Biochemist: The target is a Streptococcus TetR family transcriptional regulator C-terminal domain-containing protein.

Target sequence: MFQIELREQVTDNLEYISGYQLLQELLHYFSINKHFYIQLFKVVNQNDFSSYFQTYCQQLVIKIVKEYHSRPFDSETEYKLFINYHSQAIAGTIKQSLTLSDQDYQKQALLLIQLIKKNIEN

Starting minibinder: MIRVTREEFEEYAEEYLREKARDPNVAFSFVRYDDDGNAYLFAIYFGDDPDDLDVEVYRFRLLD

Here is the predicted structure of the unmutated complex.
């Protein structure tokens, strides 16, 4: 009874989150689970996590572009290149950041959000 | 805002995360607590449409 009522209440109360807020929360989640994700990124076989994560970063960049990119793209080719470039840069930067100390990780995570804002919103 | 005791939240969250762990479309799922007495459930999906990232975020106010 309680779980059914709570589930209905929860599904009716979906909250909006911006792409930047989502990235911030994901970076926090990775910091808490740092050792696990460091090991996961080391797997370089078929179905490796790095490829999986880059696909997610592509979708994250698309969300941020939809929310904040004010200028239209000149072509579909420019759009696809923009998405691909930033998604690879973000995924690679996050992968590298997991090897940092906790203090350096937090500093780089904040700067990464600021850098993305500068690069995508203009 | 959904108001629950911590015990009620933890029971719901455990089931939520178990369900999301079995869903192949879920990329990440987790709980977040803030300093203001709120708890959050996240589920981040791969969307079939690359233009539509699916994210579930639910905020709970924890009753003392």
């Amino acid at each position: 009874m309680f779980q059914i009522e709570l589930r209905e209440q929860v599904t009716d109360n979906l909250e909006y989150i911006s792409g930047y807020q989502l990235l911030q929360e994901l970076l926090h989640y990775f910091s808490i689970n740092k050792h696990f994700y460091i090991q996961l990124f080391k797997v370089v076989n078929q179905n490796d996590f790095s490829s999986y994560f880059q696909t997610y970063c592509q979708q994250l960049v698309i969300k941020i572009v939809k929310e904040y990119h004010s200028r239209p793209f000149d072509s579909e080719t420019e759009y696809k290149l923009f998405i691909n470039y930033h998604s690879q840069a973000i995924a690679g930067t996050i992968k590298q950041s997991l090897t940092l100390s906790d203090q350096d990780y937090q500093k780089q995570a904040l700067l990464l959000i600021q850098l993305i804002k500068k690069n995508i919103e203009n | 805002m959904i108001r629950v005791t911590r015990e009620e939240f933890e029971e719901y969250a455990e089931e939520y995360l178990r369900e999301k762990a079995r869903d192949p479309n879920v990329a990440f799922s987790f709980v977040r607590y803030d300093d203001d007495g709120n708890a959050y459930l996240f589920a981040i999906y791969f969307g079939d449409d690359p233009d539509d990232l699916d994210v579930e975020v639910y905020r709970f106010r924890l009753l003392d």

Every structure and binding outcome here is predicted, not measured.

The first step makes binder edits F28->S and F42->I. F28 nestles among target L26, F30, Y37, F49, F53 and Y56, while F42 meets target I17 and E25. What happens?

Structural biologist: Predicted affinity decreases sharply, and no reliable pose emerges. Lost aromatic packing is the likely cause. The parent, our best design so far, changes only when a variant outperforms it, so these edits are dropped.

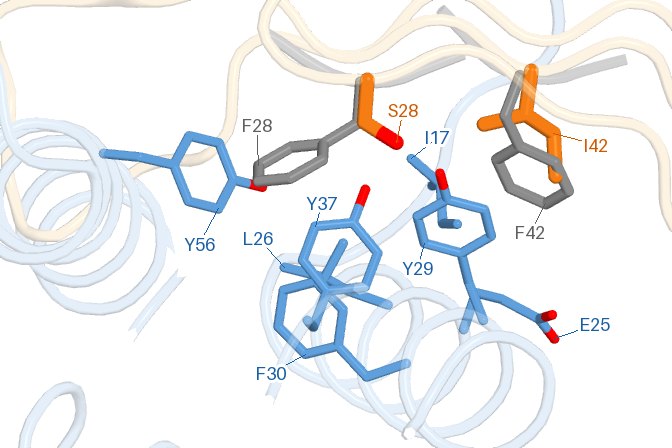
F28->S and F42->I overlaid on the parent's pose, with old side chains gray, new ones orange and target residues, including I17, L26 and Y56, blue. The close-ups each come from a single predicted structure, whose polar contacts are dashed; only those that persist from model to model count as bonds in the text.

Biochemist: On the binder's first strand, F30 touches target E25 and Y29, and R32 salt-bridges target E25 and hydrogen-bonds H28. What about F30->I with R32->K?

Structural biologist: The pair is expected to hurt greatly, leaving the placement uncertain. Preserving hydrophobicity and charge apparently isn't enough.

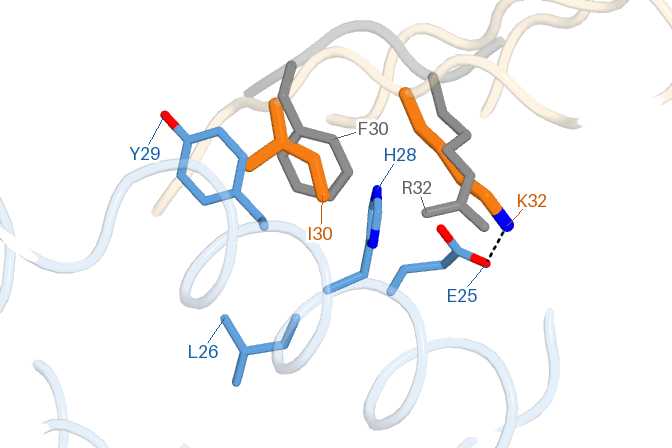
F30->I and R32->K beside target E25, H28 and Y29.

Biochemist: And V4->A, E19->D and F42->N? Binder V4 touches target L6, E19 salt-bridges target R7, and F42 covers target I17 and E25.

Structural biologist: This variant underperforms badly in silico, without a dependable pose. Any of the three shorter side chains could be responsible.

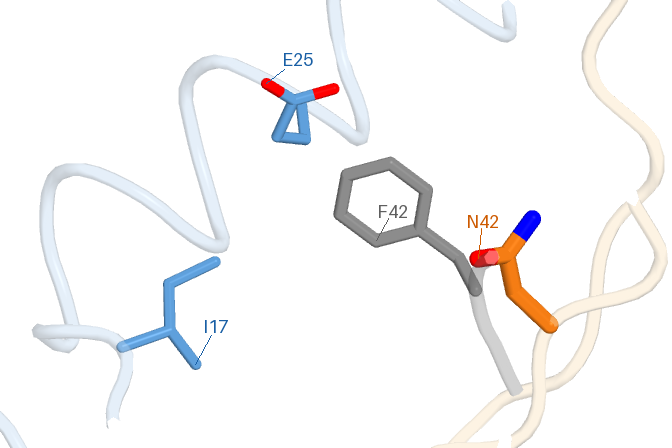
F42->N near target I17 and E25.

Biochemist: What does F42->N do alone, on the second strand?

Structural biologist: It suffices to weaken predicted binding greatly. Docking is again uncertain; a small amide probably cannot replace the ring against target I17.

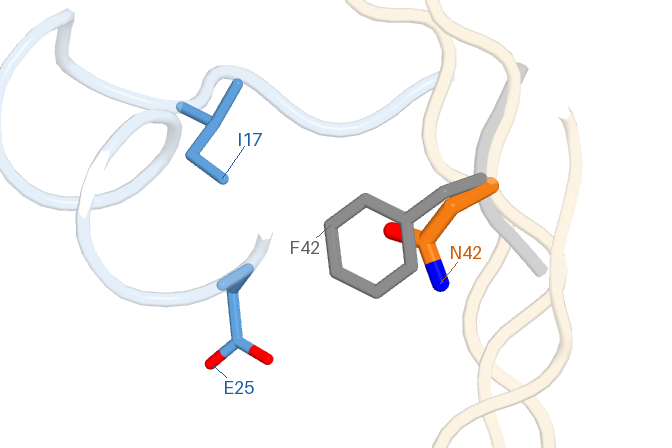
F42->N overlaid on the parent's pose, beside target I17 and E25.

Biochemist: Next come Y12->R and G47->D. The binder's helical Y12 rests against target L6, R7 and V10, and G47's backbone hydrogen-bonds target Q59.

Structural biologist: They are expected to reduce affinity, and the pose is unresolved. Arginine may suit that largely nonpolar patch poorly, especially beside target R7, though neither edit is isolated.

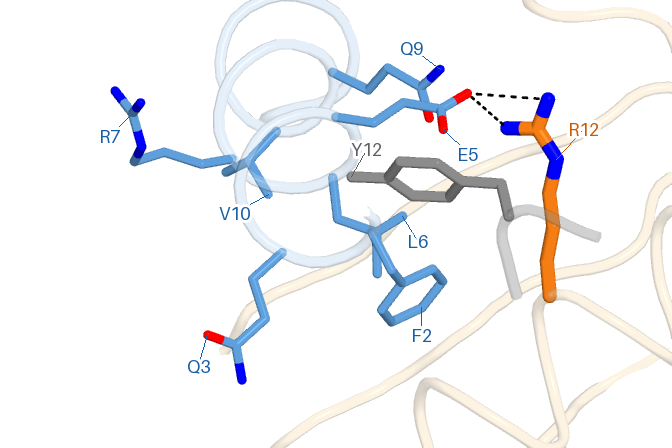
Y12->R near target L6, R7 and V10.

Biochemist: What about M1->N, where the binder's tip grazes target N13?

Structural biologist: Predicted affinity is essentially unchanged. Asparagine makes equally marginal contact, and the parent keeps methionine.

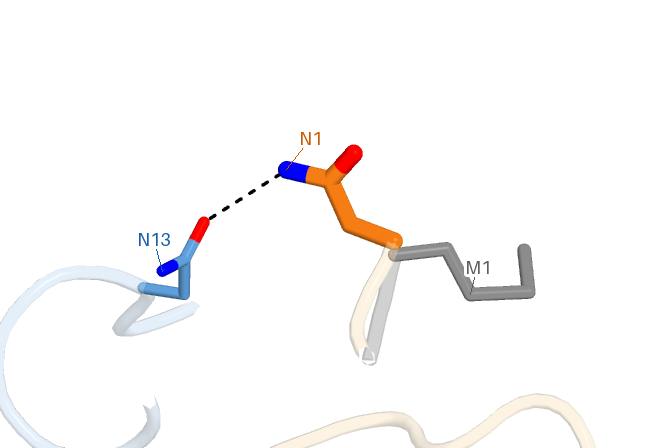
M1->N beside target N13.

Biochemist: Y58, on the binder's third strand, touches target V10, N13 and L14. How does Y58->V fare?

Structural biologist: It is predicted to strengthen binding and joins the parent. Valine retains only target V10, but binder Y12, V26 and D54 gain contacts with target Q3, Y52 and K63, respectively, while some loop contacts disappear. Perhaps the smaller, strand-favoring residue lets the binder settle differently.

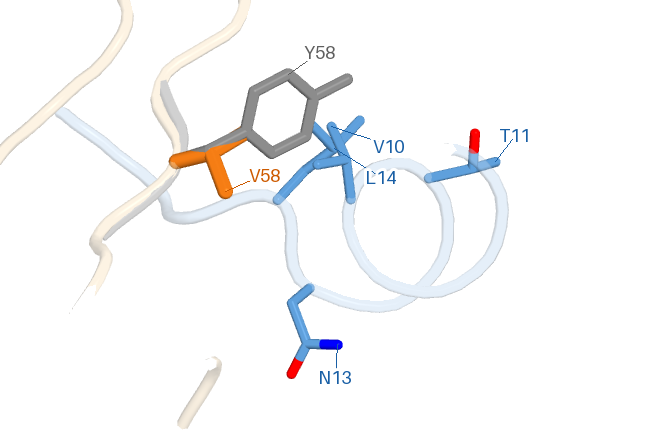
Y58->V near target V10, N13 and L14.

Biochemist: And F42->Y, at the ring facing target I17 and E25?

Structural biologist: That is expected to hurt. Tyrosine keeps both partners, but two backbone hydrogen bonds to target Y52 vanish as contacts shift elsewhere. Accommodating the hydroxyl may displace the binder.

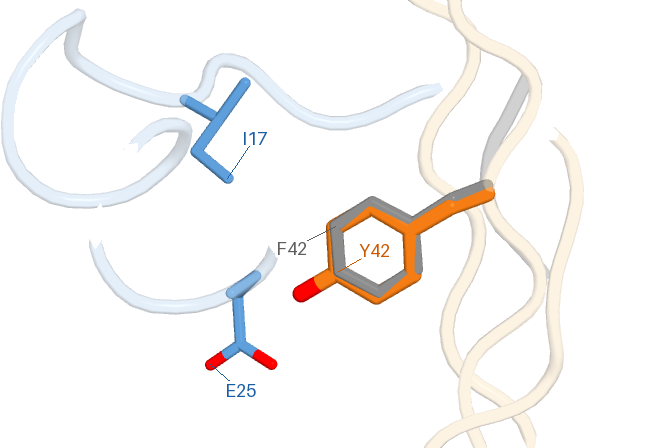
F42->Y beside target I17 and E25.

Biochemist: What follows from R32->Q? The arginine pairs with target E25 and leans on target H28.

Structural biologist: Predicted affinity decreases steeply. Glutamine hydrogen-bonds target H28 and the E25 backbone but forms no salt bridge, suggesting that arginine's charge and reach matter.

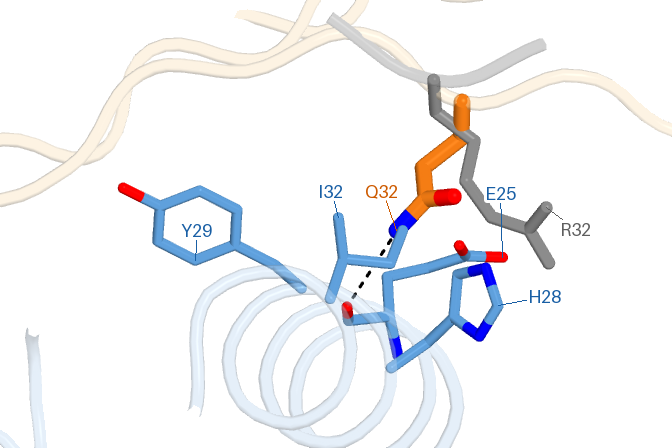
R32->Q near target E25 and H28.

Biochemist: This step combines F28->I, I44->V and V57->L. Binder F28 occupies the target's aromatic pocket, I44 touches target L22 and Y56, and V57 meets target I17 and pairs backbones with E15.

Structural biologist: The combination underperforms greatly in silico. I28 reaches only target L26 and Y29, V44 loses target L22, and L57 preserves the backbone bond. Underfilling the hydrophobic center is a plausible explanation.

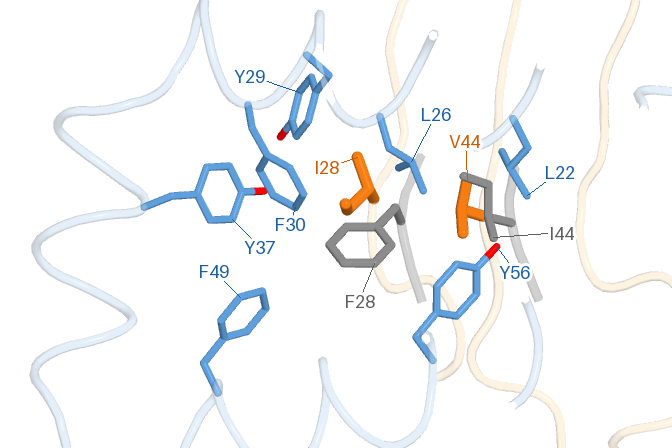
F28->I and I44->V among target L22, L26 and Y56.

Biochemist: How about V26->N and D54->N? Binder V26's backbone hydrogen-bonds target Y52, and D54 salt-bridges target K63.

Structural biologist: Together they are predicted to weaken binding. Neither asparagine holds a lasting target contact, so either loss could contribute.

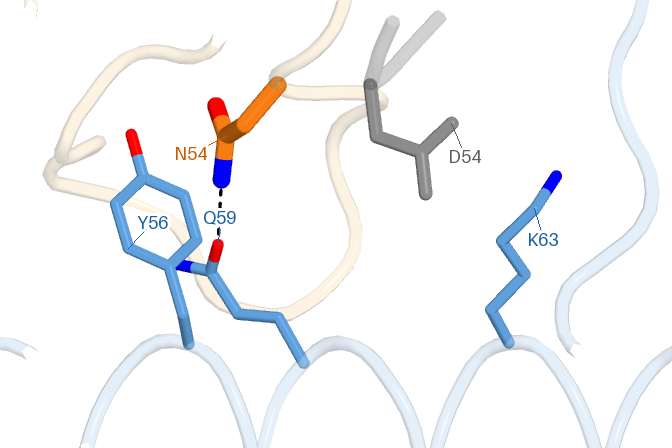
D54->N near target Q59 and K63.

Biochemist: And Y12->F with P50->D? Binder Y12 touches target Q3, L6, R7 and V10, while loop residue P50 just brushes target I62 and K66.

Structural biologist: Predicted affinity increases, and both edits carry forward. F12 keeps the same partners, suggesting the hydroxyl is dispensable. D50 salt-bridges target K80, and binder D52 settles against target I62, K63 and K66, although D54 loses its bridge. The loop's added charge may suit these lysines, but either edit could drive the gain.

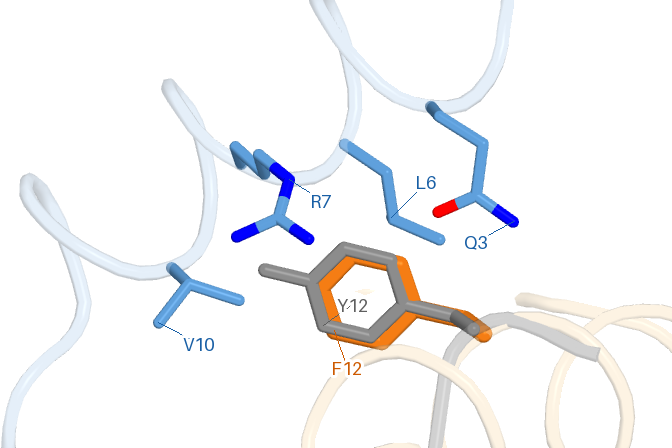
Y12->F beside target Q3, L6, R7 and V10.

Biochemist: Next are A27->R and D52->E. Binder A27's backbone hydrogen-bonds target Y52; D52 contacts target I62 and K63 and salt-bridges K66.

Structural biologist: These are expected to reduce affinity substantially. R27 adds contacts with target Y52, Y56 and Q59, but E52 loses target K66 and binder F28 loses target F53. The bulky arginine may disturb the neighboring pocket.

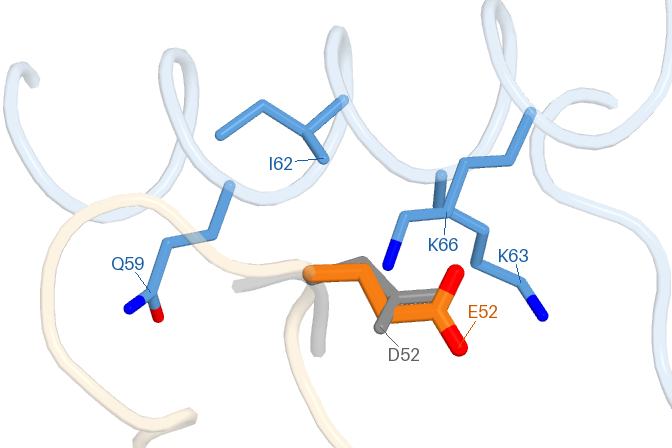
D52->E near target I62, K63 and K66.

Biochemist: What about F28->D and F30->R, replacing the binder's pocket ring and its ring against target E25 and Y29?

Structural biologist: The variant underperforms in silico. D28 merely skims target Y52, and R30 retains only target Y29. Burying a carboxylate in that hydrophobic pocket would probably be costly.

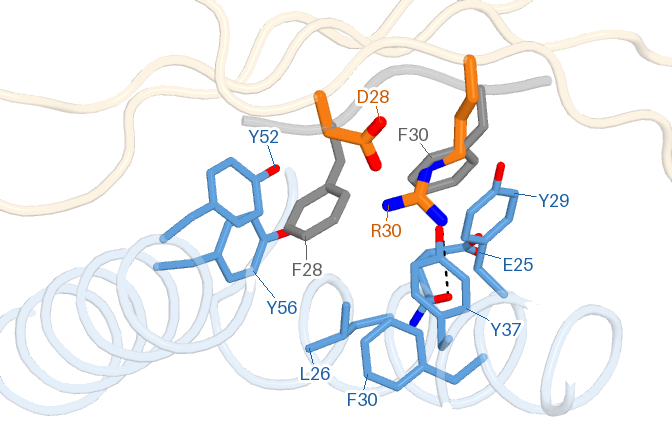
F28->D and F30->R near target L26, Y29 and Y52.

Biochemist: And I44->R, on the second strand against target L22 and Y56?

Structural biologist: Predicted binding weakens drastically, with no trustworthy pose. A long, charged side chain likely fits poorly on this nonpolar surface.

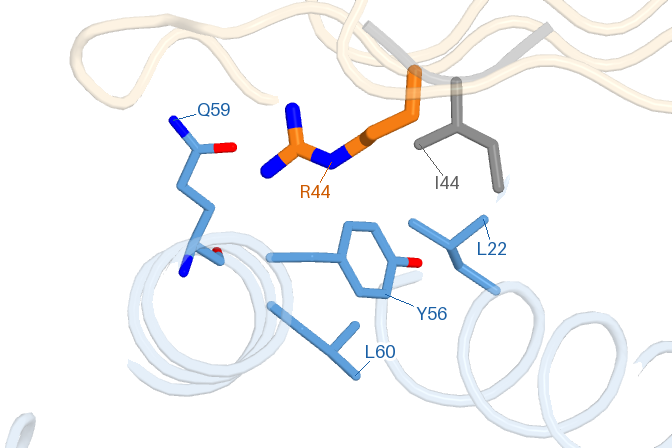
I44->R beside target L22 and Y56.

Biochemist: Now consider R32->Y, F46->L and L53->V. Binder R32 engages target E25 and H28; F46 touches target Y52, T55 and Y56; L53 touches target Y56, Q59 and L60.

Structural biologist: The trio is expected to hurt considerably. Y32 keeps only target H28, L46 loses target T55, and V53 trades target L60 for L22 and K63. The missing salt bridge echoes R32->Q, though the other edits may contribute.

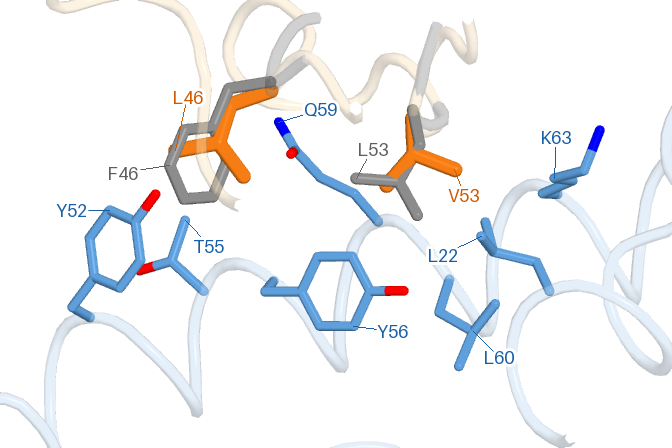
L53->V and F46->L among target Y52, Y56 and Q59.

Biochemist: What of V4->Y, E11->I and F28->L? Binder V4 touches target L6, E11 hardly reaches target Q3, and F28 fills the pocket.

Structural biologist: There is a large decrease in predicted affinity. Y4 hydrogen-bonds target Q9, I11 has no stable partner, and L28 touches only target Y29. Binder E19's bridge to target R7 also disappears. The vacated pocket is a likely contributor.

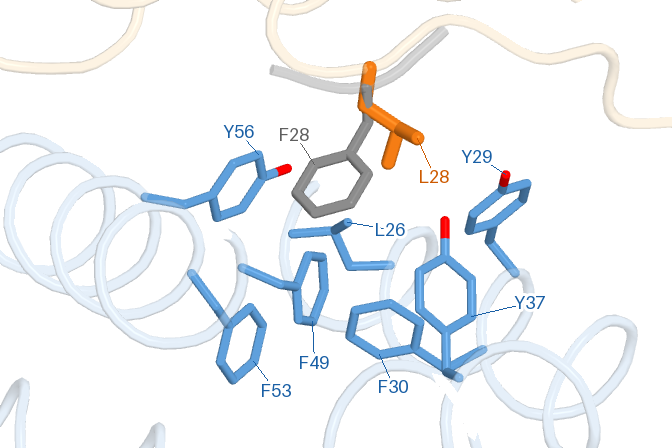
F28->L near target L26, Y29, F49 and F53.

Biochemist: And the loop edits D51->E, D52->E and L53->T? Both aspartates salt-bridge target K66, D52 also touches target I62 and K63, and L53 lies against target Y56, Q59 and L60.

Structural biologist: They are expected to enhance affinity, and all three are kept. Both glutamates bridge target K66, while T53 hydrogen-bonds target Y56, pairs backbones with Q59 and touches K63. Those hydrogen bonds may explain the gain, but no edit is isolated. D52->E also appeared in an underperforming pair, so its companions seem to matter.

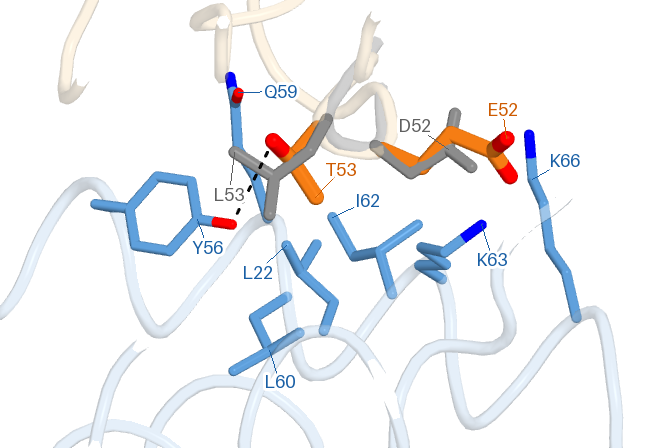
L53->T and D52->E beside target Y56, Q59 and K66.

Biochemist: Which design is best overall?

Structural biologist: The one carrying Y12->F, P50->D, D51->E, D52->E, L53->T and Y58->V. It greatly outperforms the start in silico, with a confidently predicted interface.

Final sequence: MIRVTREEFEEFAEEYLREKARDPNVAFSFVRYDDDGNAYLFAIYFGDDDEETDVEVVRFRLLD

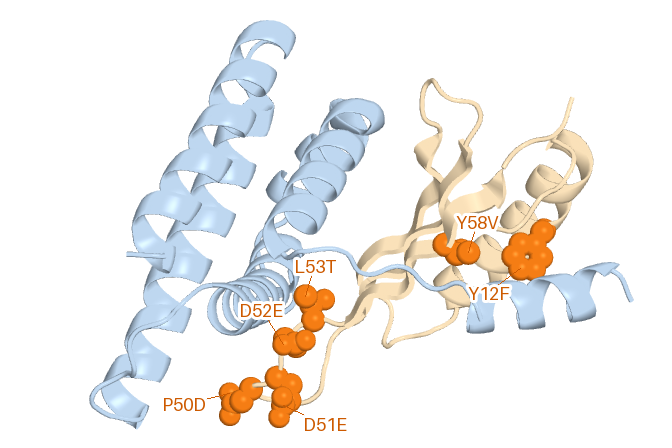
The final complex, with the target pale blue, the binder pale orange and changed side chains as orange spheres.

Biochemist: What does this target want from a binder?

Structural biologist: The predictions favor a hydrophobic center on the binder's sheet: phenylalanine at 28 in the target's aromatic pocket, phenylalanine at 42 over target I17, and isoleucine at 44 against target L22 and Y56. Binder rings F30 and F46 flank it, with arginine at 32 reaching target E25. Single edits support the choices at 32, 42 and 44; the case for 28 rests on several combinations.

Around that center, they favor phenylalanine at 12 and a compact valine at 58 near target V10, an acidic loop at 50 to 52 facing the target's lysines, and a hydrogen-bonding threonine at 53. They argue against shrinking or charging the central hydrophobic residues, adding even a hydroxyl at 42, or giving up the salt bridge at 32.